# Tuning a nanobody against a Bacteroidales lipocalin

The target is a lipocalin family protein from Bacteroidales, possibly one domain of a larger chain. The site lies mostly on its β-strands, where tyrosines and aliphatic side chains sit among charged residues, and extends into nearby loops.

Target sequence: MENITGKWTFNEEFECGTDKGFAYLEQNGERVVGYLEYEECIEDESPFMVRQMVEGTIKGNKIYLKGVEVLSPEGEPLPNYNLDTLEGTYTHEKKIVGHSYDSEDICGVFVMSREE

Starting nanobody: QVQLQESGGGLVQAGGSLRLSCAASGRFPYILFMGWYRQAPGKEREFVATITFLGITDYADSVKGRFTISRDNAKNTVYLQMNSLKPEDTAVYYCAAALLVPTDDLRDEEAFQYWGQGTQVTVSS

All structures and effects on binding here are computed, not measured, and may be mistaken. Numbering is sequential along each chain rather than by an antibody scheme. Substitutions are always in the nanobody, and each variant is compared with the parent sequence, meaning the best design up to that point.

## L100M and V101M

In CDR3, L100 rests against target Y24 and Y35, while V101 grazes target T5. Changing both to methionine is computed to be unfavorable. The variant has no reliable placement, so contacts cannot explain this, though flexible methionines may cost more to hold still.

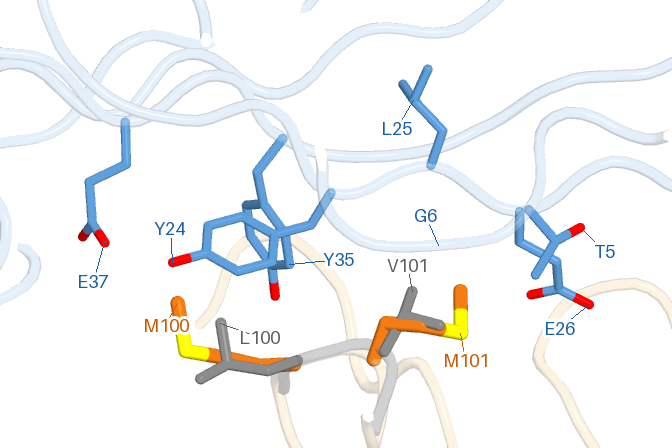
L100M and V101M near target Y24, Y35 and T5, with old side chains gray, new ones orange and target residues blue. Only one of the repeated predictions is pictured each time, with dashes for its possible hydrogen bonds; only those that persist from model to model count as bonds in the text.

## F53M and L99I

F53 in CDR2 covers target V33 and hydrogen-bonds through its backbone to target E26. L99 in CDR3 only brushes target Y35 and R51. The pair is predicted to diminish binding. No dependable complex emerges; losing the ring or adding β-branching could unsettle either loop.

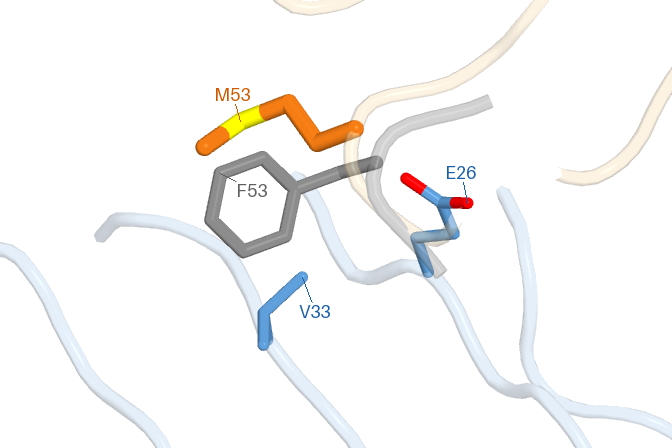
F53M beside target E26 and V33.

## L54D and L99H

L54 in CDR2 nestles among target E26, Q27, N28, R31 and V33, whereas L99 makes little contact. This variant is less likely to bind, by the model. Its position is uncertain, but aspartate would plausibly sacrifice nonpolar contact and repel target E26.

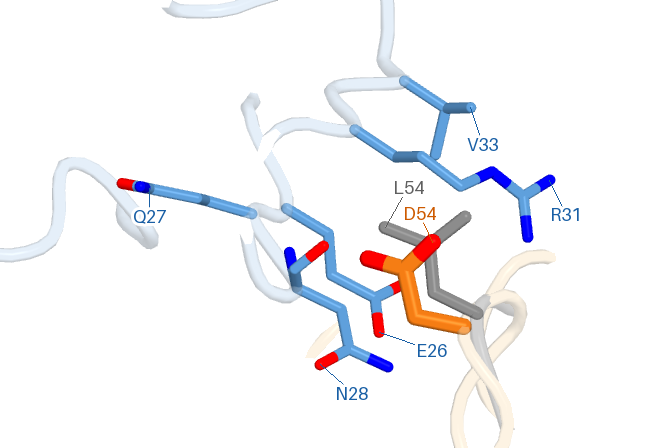
L54D, laid onto the parent's pose, among target E26, N28, R31 and V33.

## P29K, L54N and L100Y

P29 in CDR1 skims target E69 and L71, L54 fills the patch around target N28, and L100 meets target Y24 and Y35. The combination is predicted to be harmful. With no trustworthy pose, the cause stays open, although asparagine again puts a small polar group in place of a well-packed leucine.

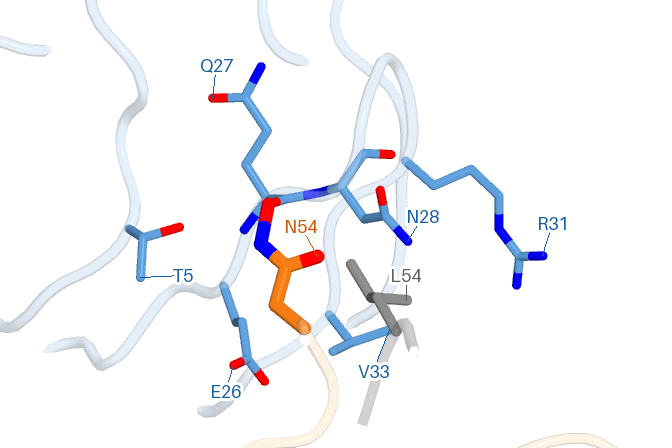
L54N near target E26, Q27, N28 and V33.

## F53Y and I56R

In CDR2, F53 lies on target V33 and I56 on target N28. These substitutions are predicted to boost binding greatly, and both enter the parent sequence.

Y53 and R56 keep the same partners, so the contacts do not account for the gain. Arginine may complement the nearby acidic target E26, and both replacements may tolerate partial exposure to water better.

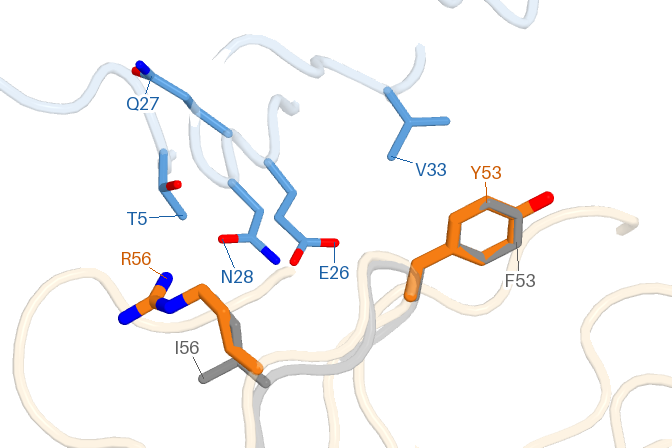
F53Y and I56R with target E26, N28 and V33.

## P29R and T103S

P29 now contacts target M53 and L71, while T103 in CDR3 lightly touches target T5, G6 and R114. The pair is predicted to be harmless but of no clear benefit, and is not kept. R29 retains target M53 and trades target L71 for a salt bridge to target E69, perhaps an even exchange. S103 stays peripheral.

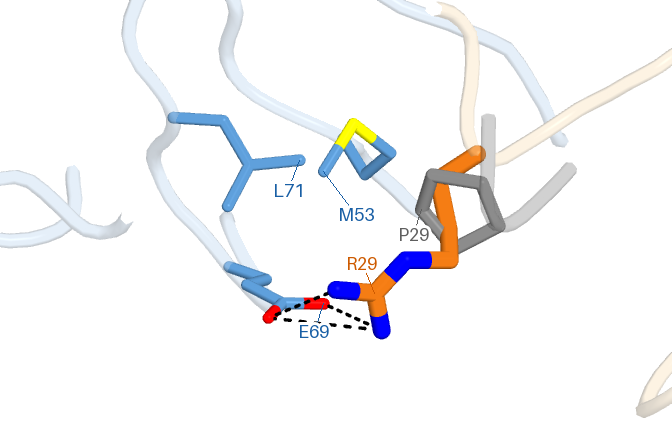
P29R near target M53, E69 and L71.

## T52S, L100Y and D104E

T52 in CDR2 touches and hydrogen-bonds to target E26, L100 leans on target Y24, and D104 in CDR3 has no steady partner. The set is computed to be favorable and is carried forward.

S52 preserves the hydrogen bond, Y100 reaches target K7 as well as Y24, and E104 hydrogen-bonds to target N3. Longer CDR3 side chains may bridge gaps, though no single substitution can be credited.

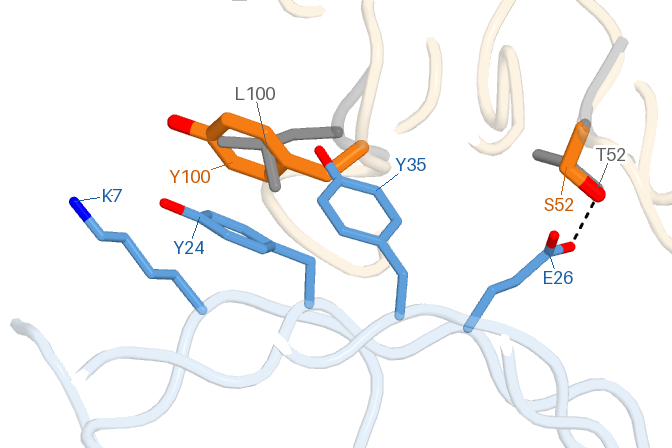
T52S and L100Y with target K7, Y24, E26 and Y35.

## P29Y and R56F

P29 sits against target Y35, R51 and M53, and R56 against target N28. By the model, this variant is far less likely to bind.

The nanobody shifts. Y29 hydrogen-bonds to target E55 and F56 contacts target E26 and N28, but Y53 loses its backbone bond to target E26. A nonpolar ring is probably a poorer neighbor than arginine for that carboxylate.

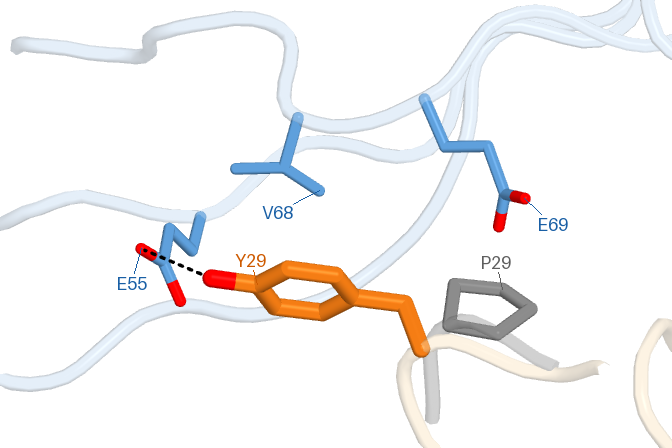
P29Y near target E55, V68 and E69, with the parent laid onto the new pose.

## L54Y and L99R

L54 occupies the patch from target E26 to V33, with backbone bonds to target E26 and N28. The backbone of L99 bonds to target Y35. Together the substitutions are predicted to be helpful, and both join the parent sequence.

Y54 covers much the same patch, while R99 forms a salt bridge with target E69. The pose shifts, and nanobody Y30 gains hydrogen bonds to the backbone of target G34 and V54. The benefit could come from the charge pair, the broader ring or the reseating itself.

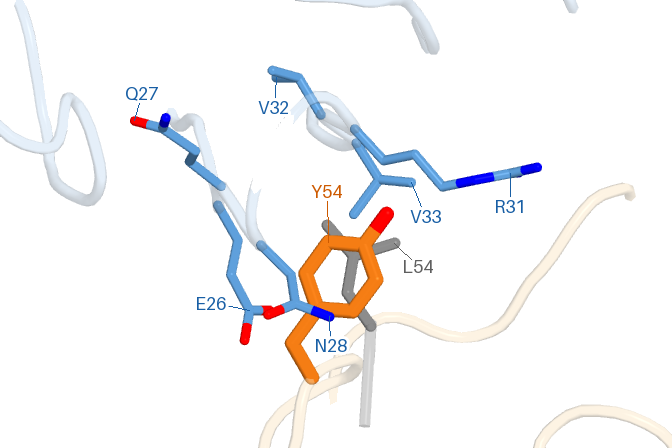
L54Y among target E26, Q27, N28, R31 and V33.

## Y54Q and R56L

Y54 spreads over the patch around target N28. R56 now forms a salt bridge with target E26 and a hydrogen bond with target Y24. Replacing both is computed to be strongly unfavorable. No convincing pose remains, plausibly because CDR2 loses a broad packing surface and its charge pair at once.

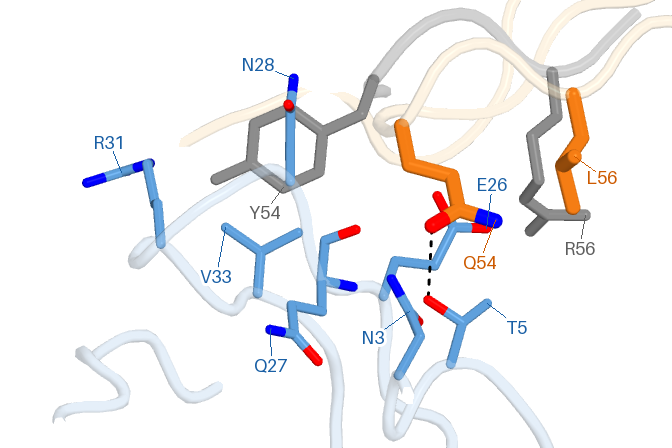
Y54Q and R56L near target E26, N28, R31 and V33.

## P29F and Y30L

In CDR1, P29 touches target V68 and E69. Y30 lies on target V33 and M53 and bonds to the backbone of target G34 and V54. The changes are predicted to diminish binding.

F29 keeps proline's partners and adds a backbone bond to target E69. L30 preserves the packing but loses both hydrogen bonds, which suggests that the tyrosine hydroxyl matters.

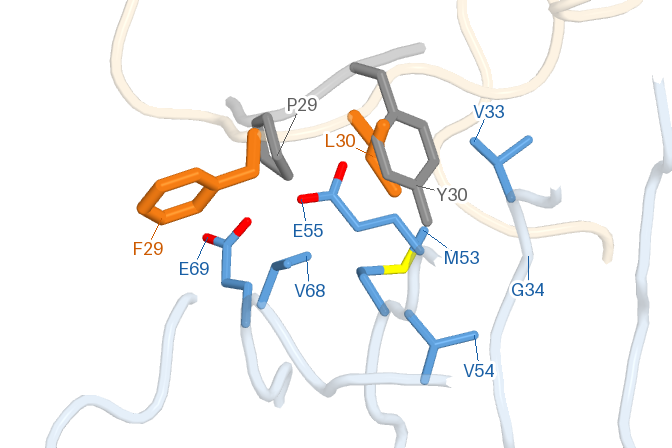
P29F and Y30L with target V33, G34, M53, V54, V68 and E69.

## F33Y and Y100D

F33 in CDR1 meets target Y24, and Y100 now lies against target Y35, R51, L71 and G75. This pair is predicted to be very harmful. The nanobody cannot be placed reliably. Aspartate is probably too short and polar to replace the ring, even near target R51, and the hydroxyl added at position 33 may also cost something.

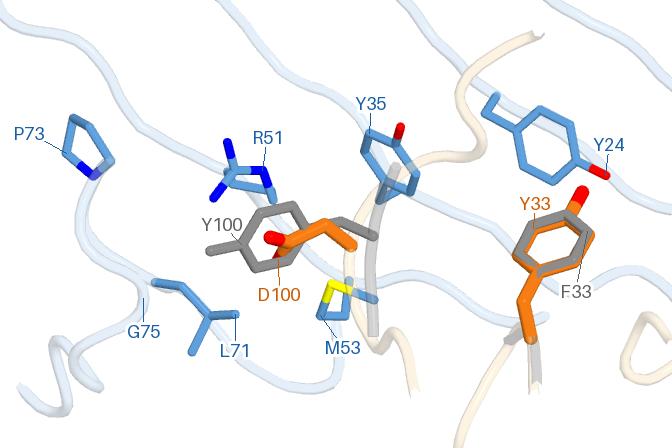
F33Y and Y100D, laid onto the parent's pose, near target Y24, Y35, R51 and L71.

## L32W, S52Y and Y100E

L32 in CDR1 fits among target Y24, V33 and Y35, S52 bonds to target E26, and Y100 spans target Y35 and L71. The resulting variant is much less likely to bind, by the model. Its geometry is unresolved, but two bulky rings may crowd the interface while glutamate gives up aromatic packing.

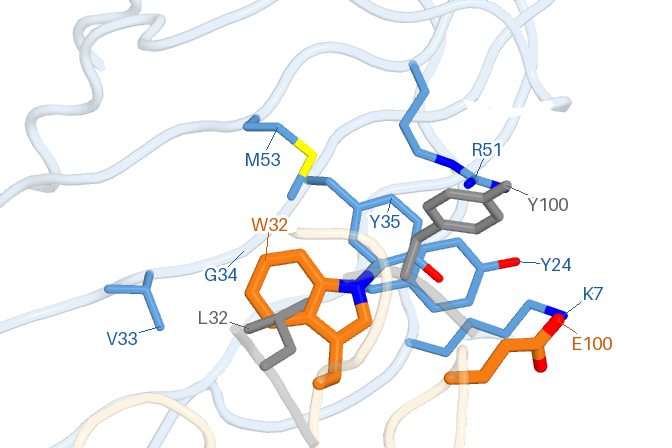
L32W and Y100E near target Y24, V33, Y35 and R51.

## Y30T, S52R and Y100L

Y30 bonds to the target backbone, S52 bonds to target E26, and Y100 covers target Y35, R51, L71 and G75. The three substitutions are predicted to diminish binding sharply.

T30 scarcely reaches the target, and L100 retains only target R51 and L71. R52 bonds to target Y24 instead of E26, and R56 loses its salt bridge. Extra positive charge near target E26 apparently cannot make up for the poorer fit.

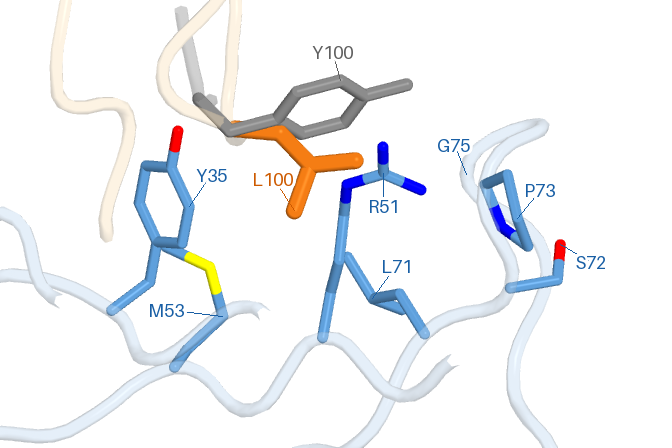
Y100L with target Y35, R51, L71 and G75.

## F33Y and G55T

F33 rests on target Y24, while G55 in CDR2 makes only glancing contact with target E26. The result is computed to be highly unfavorable.

Y33 has no steady contact, nanobody L32 also loses target Y24, and T55 gains nothing. The new hydroxyl may disturb CDR1 packing, or the CDR2 turn may need glycine's backbone freedom.

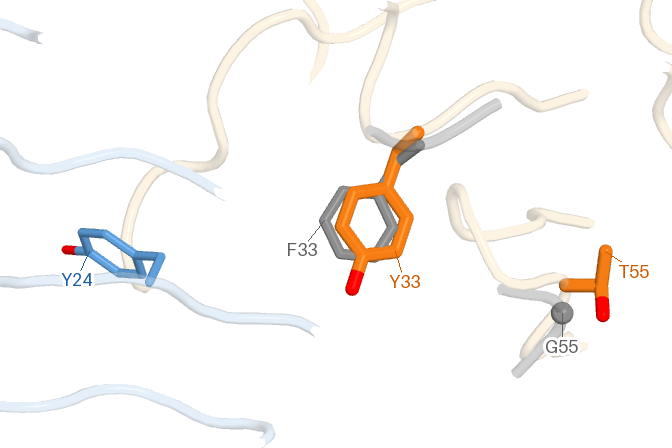
F33Y and G55T with target Y24.

## S52L and R56L

S52 and R56 both engage target E26, and R56 also bonds to target Y24. Leucine at both positions is predicted to be severely harmful. L52 touches target E26 without a hydrogen bond, and L56 loses steady contact. The likely penalty is covering a carboxylate while removing its polar partners.

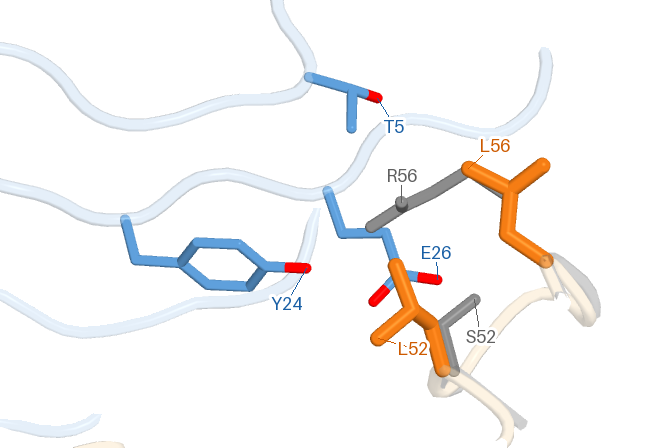
S52L and R56L near target T5, Y24 and E26.

## Y54L and E104G

Y54 covers the patch around target N28, and E104 forms a salt bridge with target K7. This variant is less likely to bind, by the model.

L54 touches the same residues, but G104 has no steady partner. The Y53 backbone bond and the R56 salt bridge to target E26 also disappear, so the loss may arise in either loop.

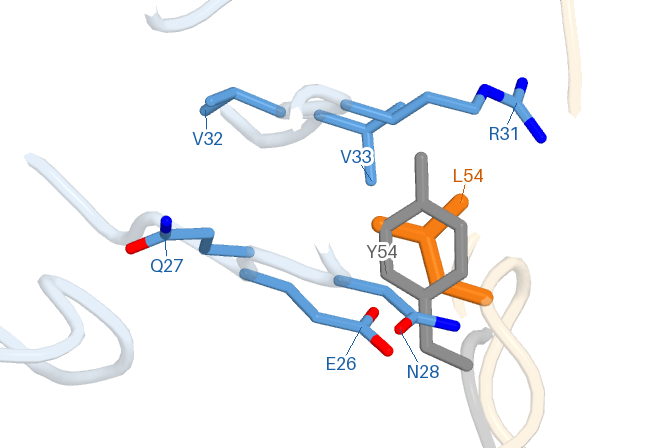
Y54L among target E26, Q27, N28, R31 and V33.

## The best design and what the predictions favor

The best design is the variant that introduces L54Y and L99R, and it also carries T52S, F53Y, I56R, L100Y and D104E. It is predicted to bind far better than the start, with a confidently modelled interface.

Final sequence: QVQLQESGGGLVQAGGSLRLSCAASGRFPYILFMGWYRQAPGKEREFVATISYYGRTDYADSVKGRFTISRDNAKNTVYLQMNSLKPEDTAVYYCAAARYVPTEDLRDEEAFQYWGQGTQVTVSS

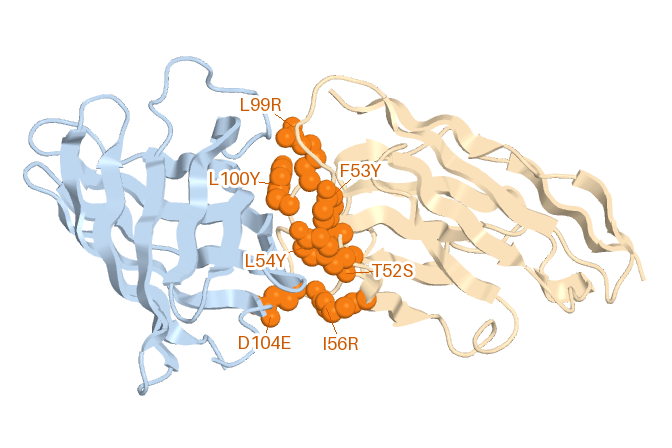
The whole final complex, with the target pale blue, the nanobody pale orange and side chains that differ from the start as orange spheres.

Every variant combines substitutions, so preferences at single positions are inferences. In CDR2, the predictions favor surrounding target E26 with polar partners: a small hydroxyl side chain at 52, the backbone of 53 and 54, and arginine at 56. Tyrosines at 53 and 54 cover target V33, the latter extending across target N28 and R31.

In CDR1, they favor tyrosine at 30, which both packs and bonds to the target backbone, and L32 and F33 against target Y24. Proline suits position 29, although arginine is tolerated in an earlier parent sequence. In CDR3, they favor an aromatic ring at 100, with R99 and E104 pairing with target E69 and K7, respectively.

The combinations predicted to bind worse suggest avoiding bulk at nanobody position 52, hydrophobic residues at 56, smaller polar residues at 54 and acids at 100. Even modest changes at F33 or G55 deserve caution.